The target is the ubiquitin 3 binding protein But2 C-terminal domain-containing protein from Helotiales, possibly a single domain of it, with the sequence MRFSRIVGSLLSAAAAVLAQEVDGYITIKHDIFVASIPAQWSGALELSHWLEPGEETIVPYSPIGAGTSIKISRDTDLTHGILQFEYTNNVLGPNQGCEIYLNLSDVDGRKSGEPGSPFIDAHINYYPVGVGSETCNMDILECLPWVECEAAFRHAWDNKKVHSCNKRPEGFVIELHQD

The starting design is a 64-residue minibinder with the sequence MMTRQELYDLFVEKALESAGKNDELFSLVESANRHYLKSIGIDMSDDEFDDLMDEVKDGWIELR

Here is the predicted structure of the unmutated complex.
């Protein structure tokens, strides 16, 4: 039956986590001051907060079946641009395709004429690490400072920019830094 | 062998589960759907797949 839907949407908490946990982490490294929100599962939205520069922030993988959009900005109310780091864990169940799909996106930041990402002046990296990373169809997604980022979705249906890993990596790293 | 209606129903359900209301996450689900069809041996042309995904997207938008 639809265990993953019930798990991911209702509790954003204990019941969902217990039924479909996977090991792994997203590590956010930044040497600039940023505002971040918690990972968003299946429509759940938590309040954003500031992340201190120079510290690592660790976010566990979402449960199997859930899509997650990690939103990073320069303000806690997300009104001046958003950069999104997104992934889904085995949407169609085990052994039915790749274990993870991912993208980089600035689409939420482009609402109503907004410029997209507020990090045009930063070097952005998004890459898999550890066991399983060798199964990904990419090494790194990169945005260079002062260059419009070709690696990122600029429209909801930029499907050619979707990436996948046959096996879920031990983790991903997100880097935002000034050159 | 799954019928087109069965595939449609499955893919709408998966979109609701994984993407919720997020358009970019739906794009990830579409990529997974393409890989799924290949994994179960269904040989669908790009045009047929795109047509099916258009129908799936419409259903997902109505139900989300």
């Amino acid at each position: 039956m639809r265990f993953s839907r019930i798990v991911g949407s209702l509790l954003s908490a204990a019941a969902a986590v217990l039924a479909q946990e996977v090991d792994g982490y997203i590590t956010i490294k930044h040497d600039i001051f940023v505002a971040s929100i918690p990972a968003q599962w299946s429509g759940a939205l938590e309040l954003s907060h500031w992340l201190e520069p120079g510290e690592e922030t660790i976010v566990p993988y979402s449960p199997i079946g859930a899509g997650t959009s990690i939103k990073i900005s320069r303000d806690t109310d997300l009104t001046h641009g958003i950069l999104q780091f997104e992934y889904t864990n085995n949407v169609l169940g085990p052994n039915q395709g790749c274990e993870i799909y991912l993208n980089l996106s600035d689409v939420d930041g482009r609402k109503s004429g907004e410029p997209g990402s507020p990090f045009i002046d930063a070097h952005i990296n998004y890459y898999p690490v550890g066991v399983g990373s060798e199964t990904c169809n990419m090494d790194i997604l990169e945005c260079l400072p002062w260059v419009e980022c070709e690696a990122a979705f600029r429209h909801a249906w930029d499907n050619k920019k979707v990436h996948s890993c046959n096996k879920r990596p031990e983790g991903f790293v997100i880097e935002l830094h000034q050159d | 062998m799954m019928t087109r209606q069965e595939l449609y129903d499955l893919f709408v359900e998966k979109a609701l589960e994984s993407a919720g209301k997020n358009d970019e996450l739906f794009s990830l689900v579409e990529s997974a759907n393409r890989h799924y069809l290949k994994s179960i041996g269904i040989d669908m042309s790009d045009d047929e797949f795109d047509d099916l995904m258009d129908e799936v997207k419409d259903g997902w938008i109505e139900l989300r």

The site on the target combines strand residues, including Glu86, Thr88 and Tyr101, with loops that carry Gly67, Val91, Leu92, Phe153, Trp157 and Asn159. The binder lays its second helix across this surface, with Leu28 near the middle, and its first helix adds contacts from Lys14 and Ser18. All structures and binding outcomes described here come from computation, not measurement. Each variant changes one binder residue in the current lead and is compared with that lead, which at first is the starting design.

With methionine in place of Lys57, the design is expected to be a weaker binder. This third-helix lysine has no consistent contact with the target, yet the variant cannot be placed on the site with confidence. The contacts do not explain the result, and the lysine stays.

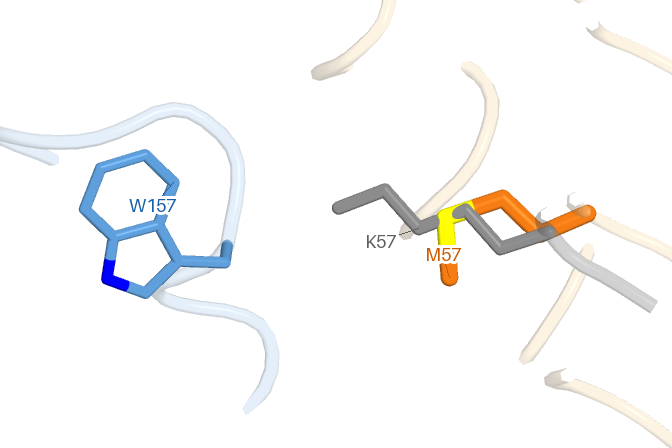
Methionine in place of Lys57 near the target's Trp157, with the old side chain gray, the new one orange and target residues blue. Here and below, any dashes link polar atoms that lie close in one sampled model; only those that persist from model to model count as bonds in the text.

Alanine in place of His35 also gives a weaker expected binder. The histidine, on the second helix, both hydrogen-bonds to the target's Tyr101 and rests against it. A methyl group can make no such bond and offers little surface, which probably explains why the modelled binding mode becomes uncertain.

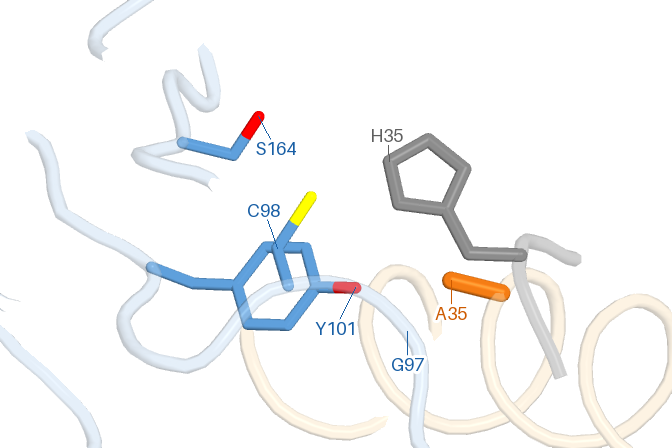
Alanine in place of His35, with the target's Cys98, Tyr101 and Ser164.

A variant with phenylalanine in place of Ala32 is expected to bind far more weakly. The alanine sits against the same target tyrosine, about a helical turn from His35. No reliable arrangement emerges for the variant, suggesting that the helix lies too close to the target here to admit a ring.

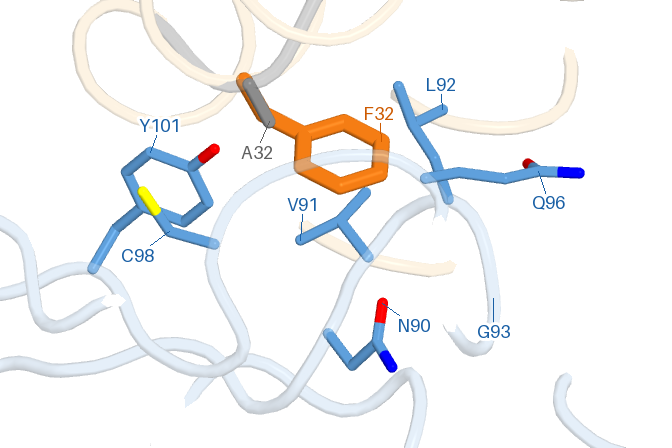
Phenylalanine in place of Ala32, laid onto the earlier pose, with the target's Val91, Leu92 and Tyr101.

Phenylalanine in place of Leu25 likewise makes a much weaker predicted binder. Near the start of the second helix, the leucine fits against the target's Gly67, Thr68 and Glu86. Phenylalanine is hydrophobic too, but longer and flat, and the complex is no longer well defined. Shape seems to matter in this space. The starting design remains the lead.

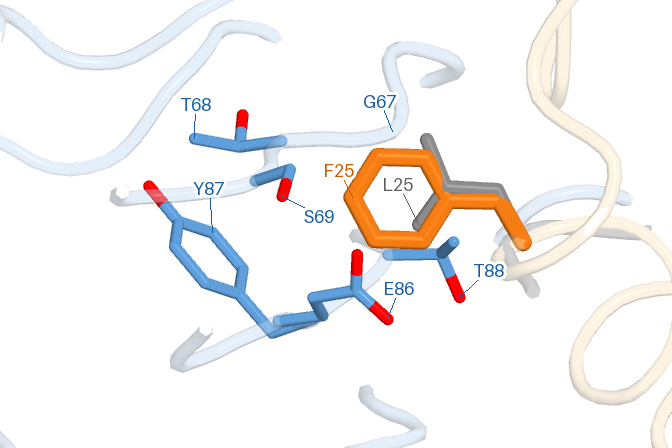
Phenylalanine in place of Leu25, overlaid on the earlier pose, with the target's Gly67, Thr68 and Glu86.

With valine in place of Ser31, the design is expected to be a stronger binder. Both side chains touch the target's Tyr101 and Val162, but valine presents methyl groups where serine had a hydroxyl, plausibly a better match for these largely nonpolar neighbours. Elsewhere, the binder's Lys57 comes into contact with the target's Trp157, while Leu25 loses touch with the target's Glu86 and Ser27 gives up a hydrogen bond to the backbone of the target's Ala156. This variant becomes the current lead.

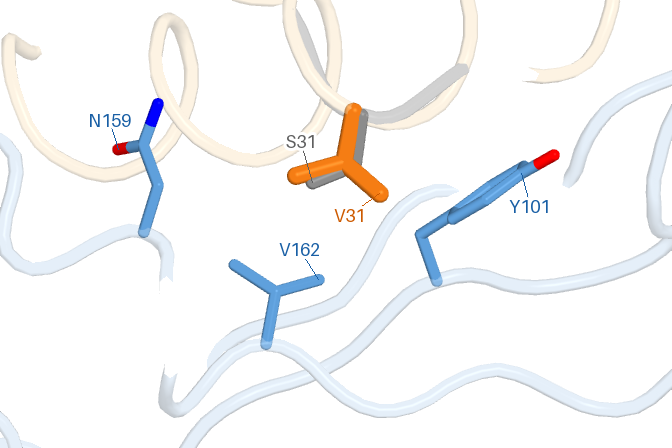
Valine in place of Ser31, with the target's Tyr101, Asn159 and Val162.

Arginine in place of Ser27 is expected to weaken binding. The serine, on the second helix, lies against the target's Phe153 and hydrogen-bonds to its Asn159. Arginine merely leans on Asn159, and although the binder's Leu28 now reaches the target's Glu86, Lys57 parts from the target's Trp157. A short polar side chain appears better suited to partners so close by.

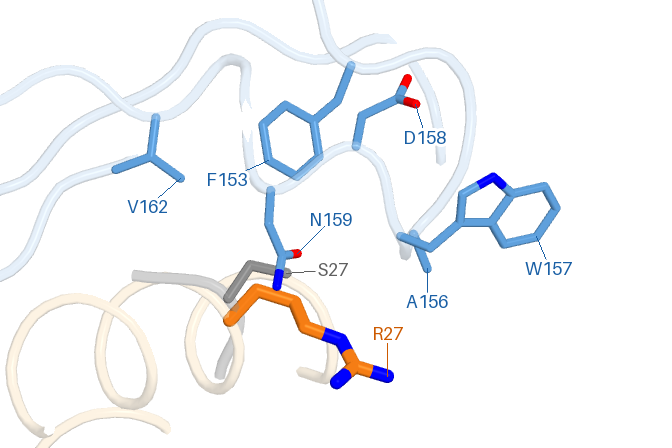
Arginine in place of Ser27, with the target's Phe153, Trp157 and Asn159.

A far weaker binder is predicted with leucine in place of Glu24. This second-helix glutamate lies near the target's Glu86 and Asp108, whose negative charges should repel it, but it also hydrogen-bonds to the target's Gln84 and Ser105 and touches Val107 and Phe153. Leucine removes the charge along with all capacity for side-chain hydrogen bonding, and the variant finds no dependable position. The polar partners probably need to be satisfied.

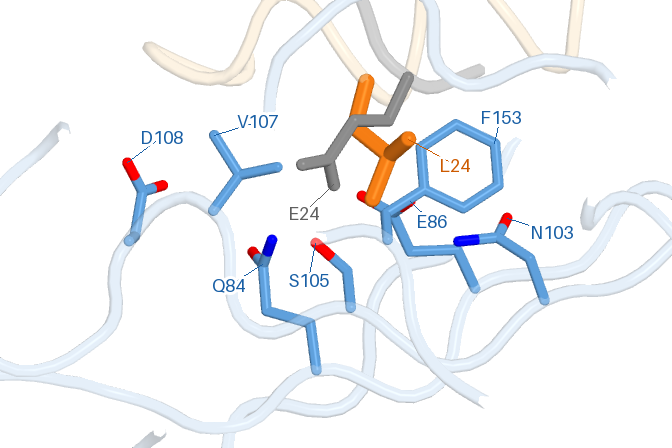
Leucine in place of Glu24, with the target's Gln84, Glu86, Ser105 and Asp108.

Alanine in place of Ser39 yields a stronger expected binder. Toward the far end of the second helix, the serine hydrogen-bonds to the backbone of the target's Asn95 and touches its Gln96. Alanine keeps only the Gln96 contact, so the contacts do not account for the gain, though alanine's greater preference for helices may contribute. The change joins Val31 in the current lead.

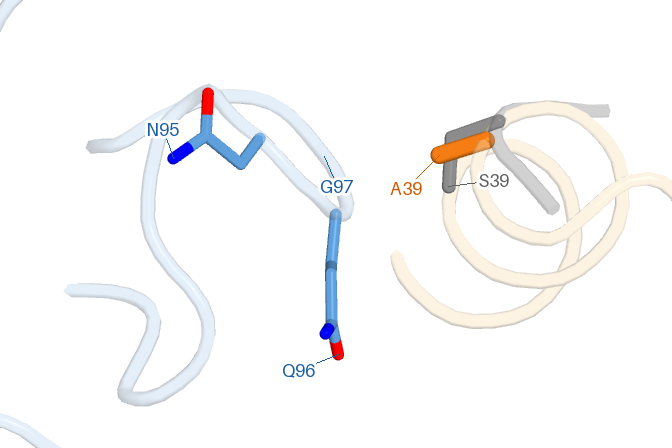
Alanine in place of Ser39, with the target's Asn95, Gln96 and Gly97.

With tyrosine in place of Glu30, predicted binding is about the same. The second-helix glutamate hydrogen-bonds to the target's Asn159, whereas the tyrosine lies against that residue. The binder's Ser18 and Leu28 also lose their contacts with the target's Thr88. Packing may make up for the lost hydrogen bond, but with no net benefit the lead keeps its glutamate.

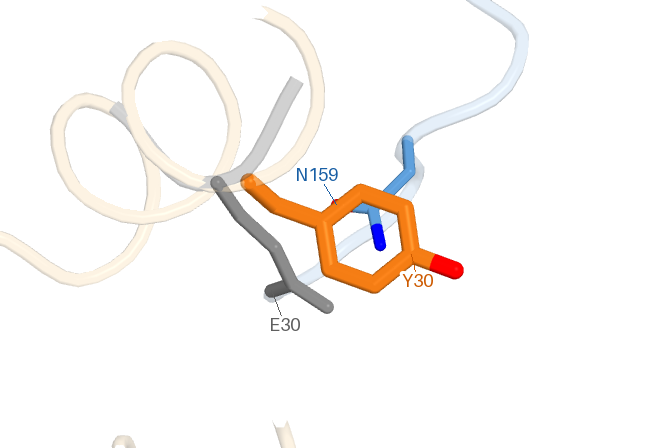
Tyrosine in place of Glu30, beside the target's Asn159.

Tryptophan in place of Glu24 is expected to make a far weaker binder. The glutamate is hemmed in by the target's Glu86, Val107 and Phe153, and with an indole ring there the placement of the binder becomes unreliable. Together with the leucine result, this suggests that a bulky hydrophobic group is a poor way to relieve the charge repulsion.

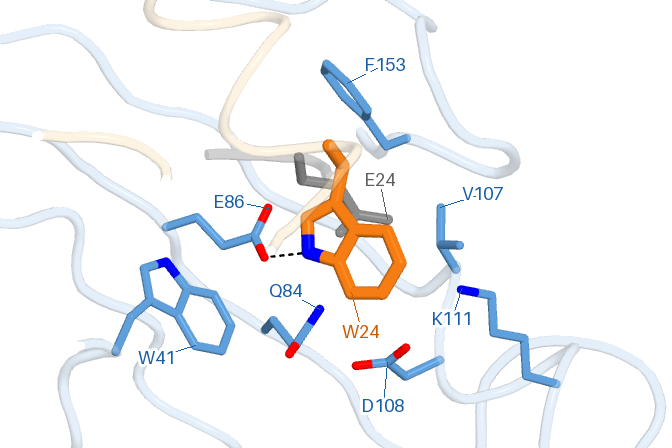
Tryptophan in place of Glu24, with the target's Glu86, Val107, Asp108 and Phe153.

The variant with leucine in place of Ser18 is expected to be a weaker binder. This first-helix serine hydrogen-bonds to the target's Thr88 and the backbone of Gly65, while its own backbone pairs with that of the target's Gly67. Leucine retains the backbone pairing and touches the target's Gly65, Ala66, Thr88 and Asn90. However, the binder shifts, so that Asp23 leaves the target's Trp157 and Glu24 leaves its Val107 and Phe153. The extra bulk seems to buy local contact at the expense of the fit elsewhere.

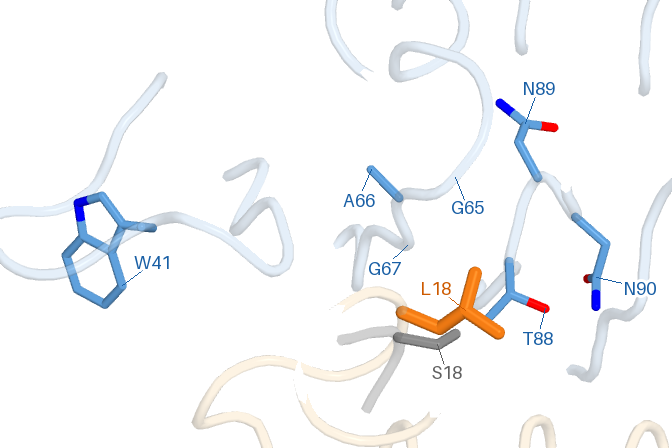
Leucine in place of Ser18, with the target's Gly65, Gly67, Thr88 and Asn90.

Predicted binding also weakens with leucine in place of Asp23. The aspartate, at the start of the second helix, touches the target's Trp157, and leucine touches both Trp157 and Ala156. The binder's Ser18 loses its hydrogen bond to the target's Thr88, but that also happened with Tyr30 at no overall cost, so the contacts leave the cause unclear. Aspartate often stabilizes the first turn of a helix, and may do so here.

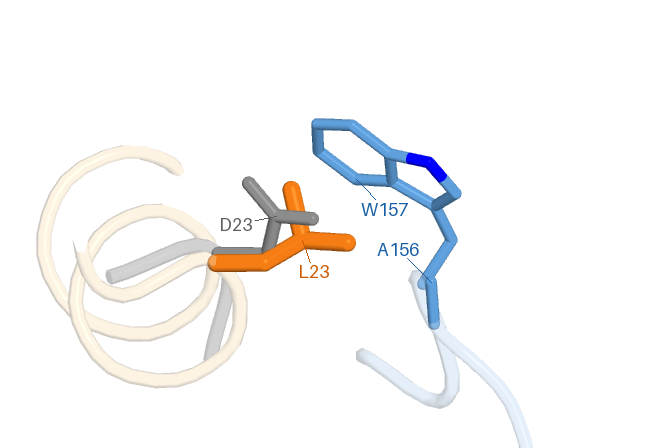
Leucine in place of Asp23, with the target's Ala156 and Trp157.

Arginine in place of Ser27, now in a lead that carries Ala39, gives a much weaker expected binder. This time the arginine hydrogen-bonds to the backbone of the target's Ala156, but the serine's contacts with the target's Phe153 and Asn159 are both gone. The binder's Asp23 and Lys57 lose the target's Trp157 as well, and Ser18 its bond to the target's Thr88. In both settings, the long side chain appears to disturb the fit against this loop.

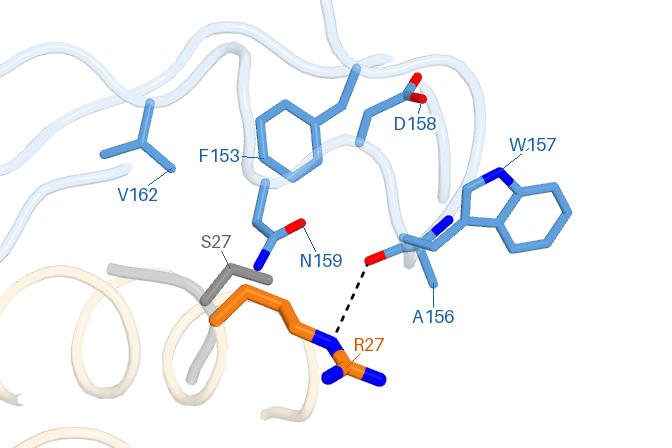
Arginine in place of Ser27, with the target's Phe153, Ala156 and Asn159.

With threonine in place of Ser18, the design is expected to bind about as well as the current lead. Threonine preserves the hydrogen bonds to the backbone of the target's Gly65 and Gly67, and rests against the target's Thr88 instead of bonding to it. Given the leucine result, the position seems to suit a small hydroxyl-bearing residue, with room for one added methyl. The serine is retained.

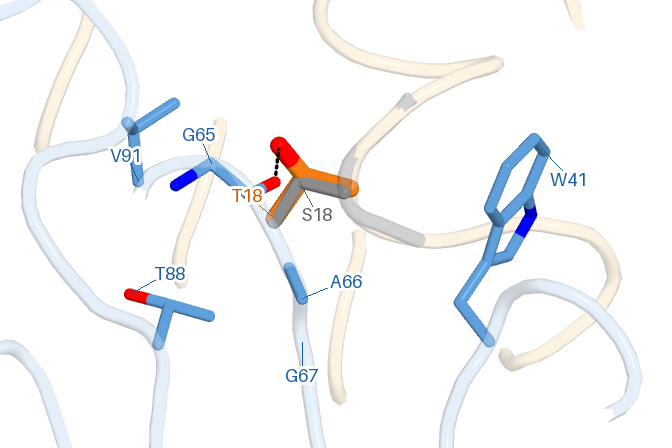
Threonine in place of Ser18, with the target's Gly65, Gly67 and Thr88.

A stronger binder is expected with alanine in place of Asn33. The asparagine, midway along the second helix, has no lasting contact with the target, and alanine only grazes the target's Leu92. So faint a contact explains little, and the benefit may come from a steadier helix, since alanine favors that conformation much more than asparagine does. The current lead now holds Val31, Ala33 and Ala39.

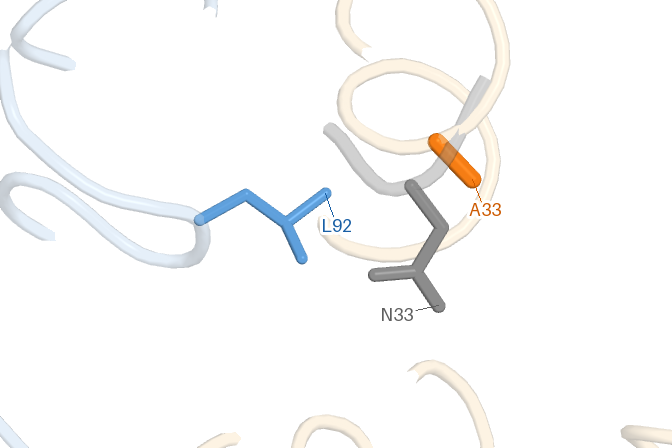
Alanine in place of Asn33, near the target's Leu92.

Valine in place of Leu25 is predicted to weaken binding greatly. In the current lead the leucine reaches the target's Gly67, and the valine variant has no well-defined bound position. Valine is shorter and branches next to the backbone, so it probably cannot fill the same space. Both a larger and a smaller hydrophobic residue thus fall short of leucine.

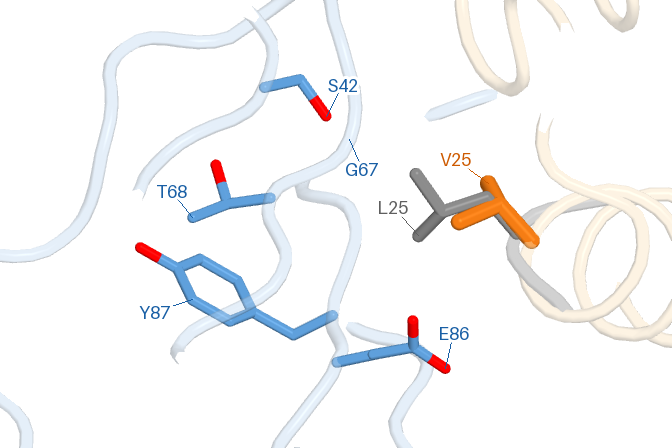
Valine in place of Leu25, set on the earlier pose, with the target's Gly67, Thr68 and Glu86.

With threonine in place of Glu24, the design is expected to be a stronger binder. In this lead the glutamate hydrogen-bonds to the target's Ser105 but sits close to the like charge of its Glu86. Threonine hydrogen-bonds to Glu86 itself and to the target's Gln84, while keeping contact with Val107 and Phe153. The binder's Leu25 also regains its contact with the target's Glu86. Unlike leucine or tryptophan, threonine removes the charge while staying small and polar, apparently turning a repelling neighbour into a partner. This variant becomes the current lead.

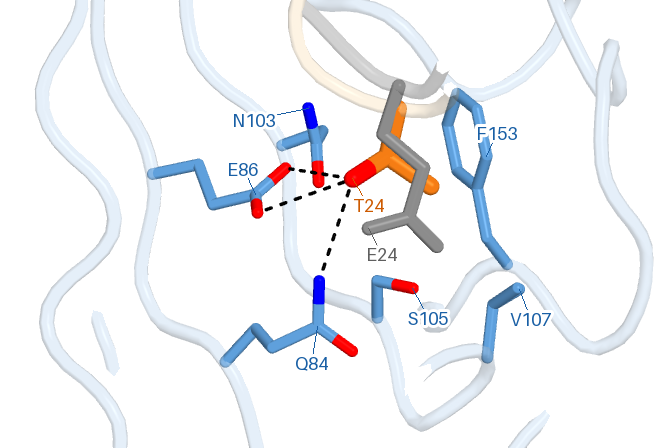
Threonine in place of Glu24, with the target's Gln84, Glu86, Val107 and Phe153.

Asparagine in place of Leu25 makes a far weaker expected binder. Of leucine's partners on the target, Gly67, Thr68 and Glu86, it keeps only Gly67. The binder's Ala32 gains contact with the target's Val91 and Leu92, and Ser18 bonds to the backbone of its Gly65, but Leu10 loses the target's Leu92 and Ala39 its Gln96. Asparagine roughly resembles leucine in outline, so this result, with those for phenylalanine and valine, suggests that the space needs both leucine's shape and its nonpolar surface.

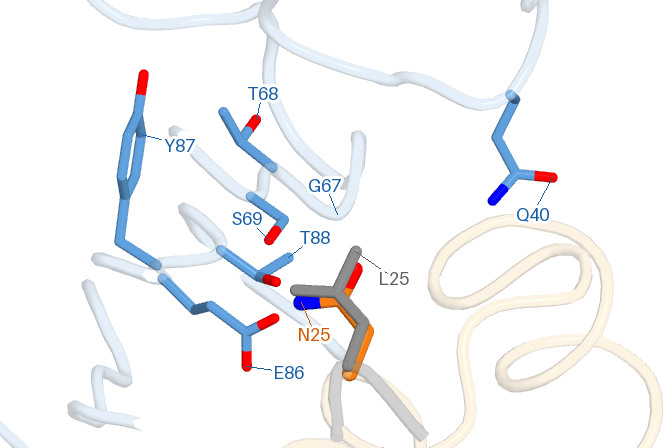
Asparagine in place of Leu25, with the target's Gly67, Thr68 and Glu86.

The best design overall carries Thr24, Val31, Ala33 and Ala39, all on the second helix. Its interface is modelled with confidence, and it is expected to be a far stronger binder than the starting design. Its sequence is MMTRQELYDLFVEKALESAGKNDTLFSLVEVAARHYLKAIGIDMSDDEFDDLMDEVKDGWIELR

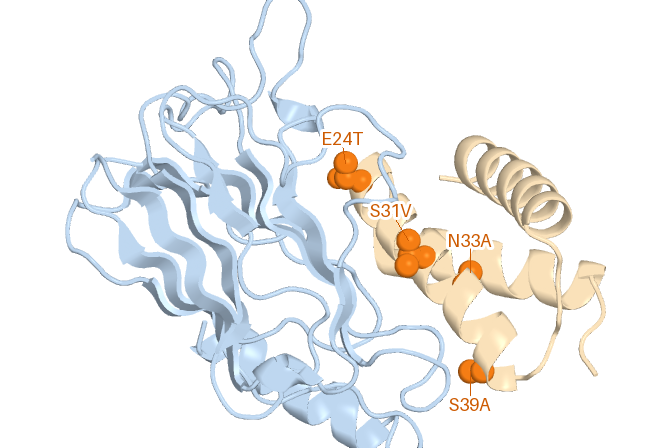
The whole final complex, with the target pale blue, the binder pale orange and the side chains that differ from the start as orange spheres.

Against this target, the predictions favor a closely fitted helix with modest side chains. Its hydrophobic centre is leucine at position 25, against the target's Gly67, Thr68 and Glu86, and valine at 31, against the target's Tyr101 and Val162. Between them the binder's Leu28, which was never varied, packs widely across the strands. The target's Tyr101 is well served by a small alanine at 32 and a hydrogen-bonding histidine at 35.

Around that centre, the predictions favor small hydroxyl-bearing residues: threonine at 24 for the target's Gln84 and Glu86, serine at 27 for its Asn159, and serine or threonine at 18 for the Gly65 loop. Alanine is preferred at 33 and 39, position 30 accepts glutamate or tyrosine, and Asp23 and Lys57 are best kept, though the reasons are uncertain. They disfavor bulky side chains at 18, 24, 27 and 32, a negative charge facing the target's Glu86, and any of the tested replacements for Leu25.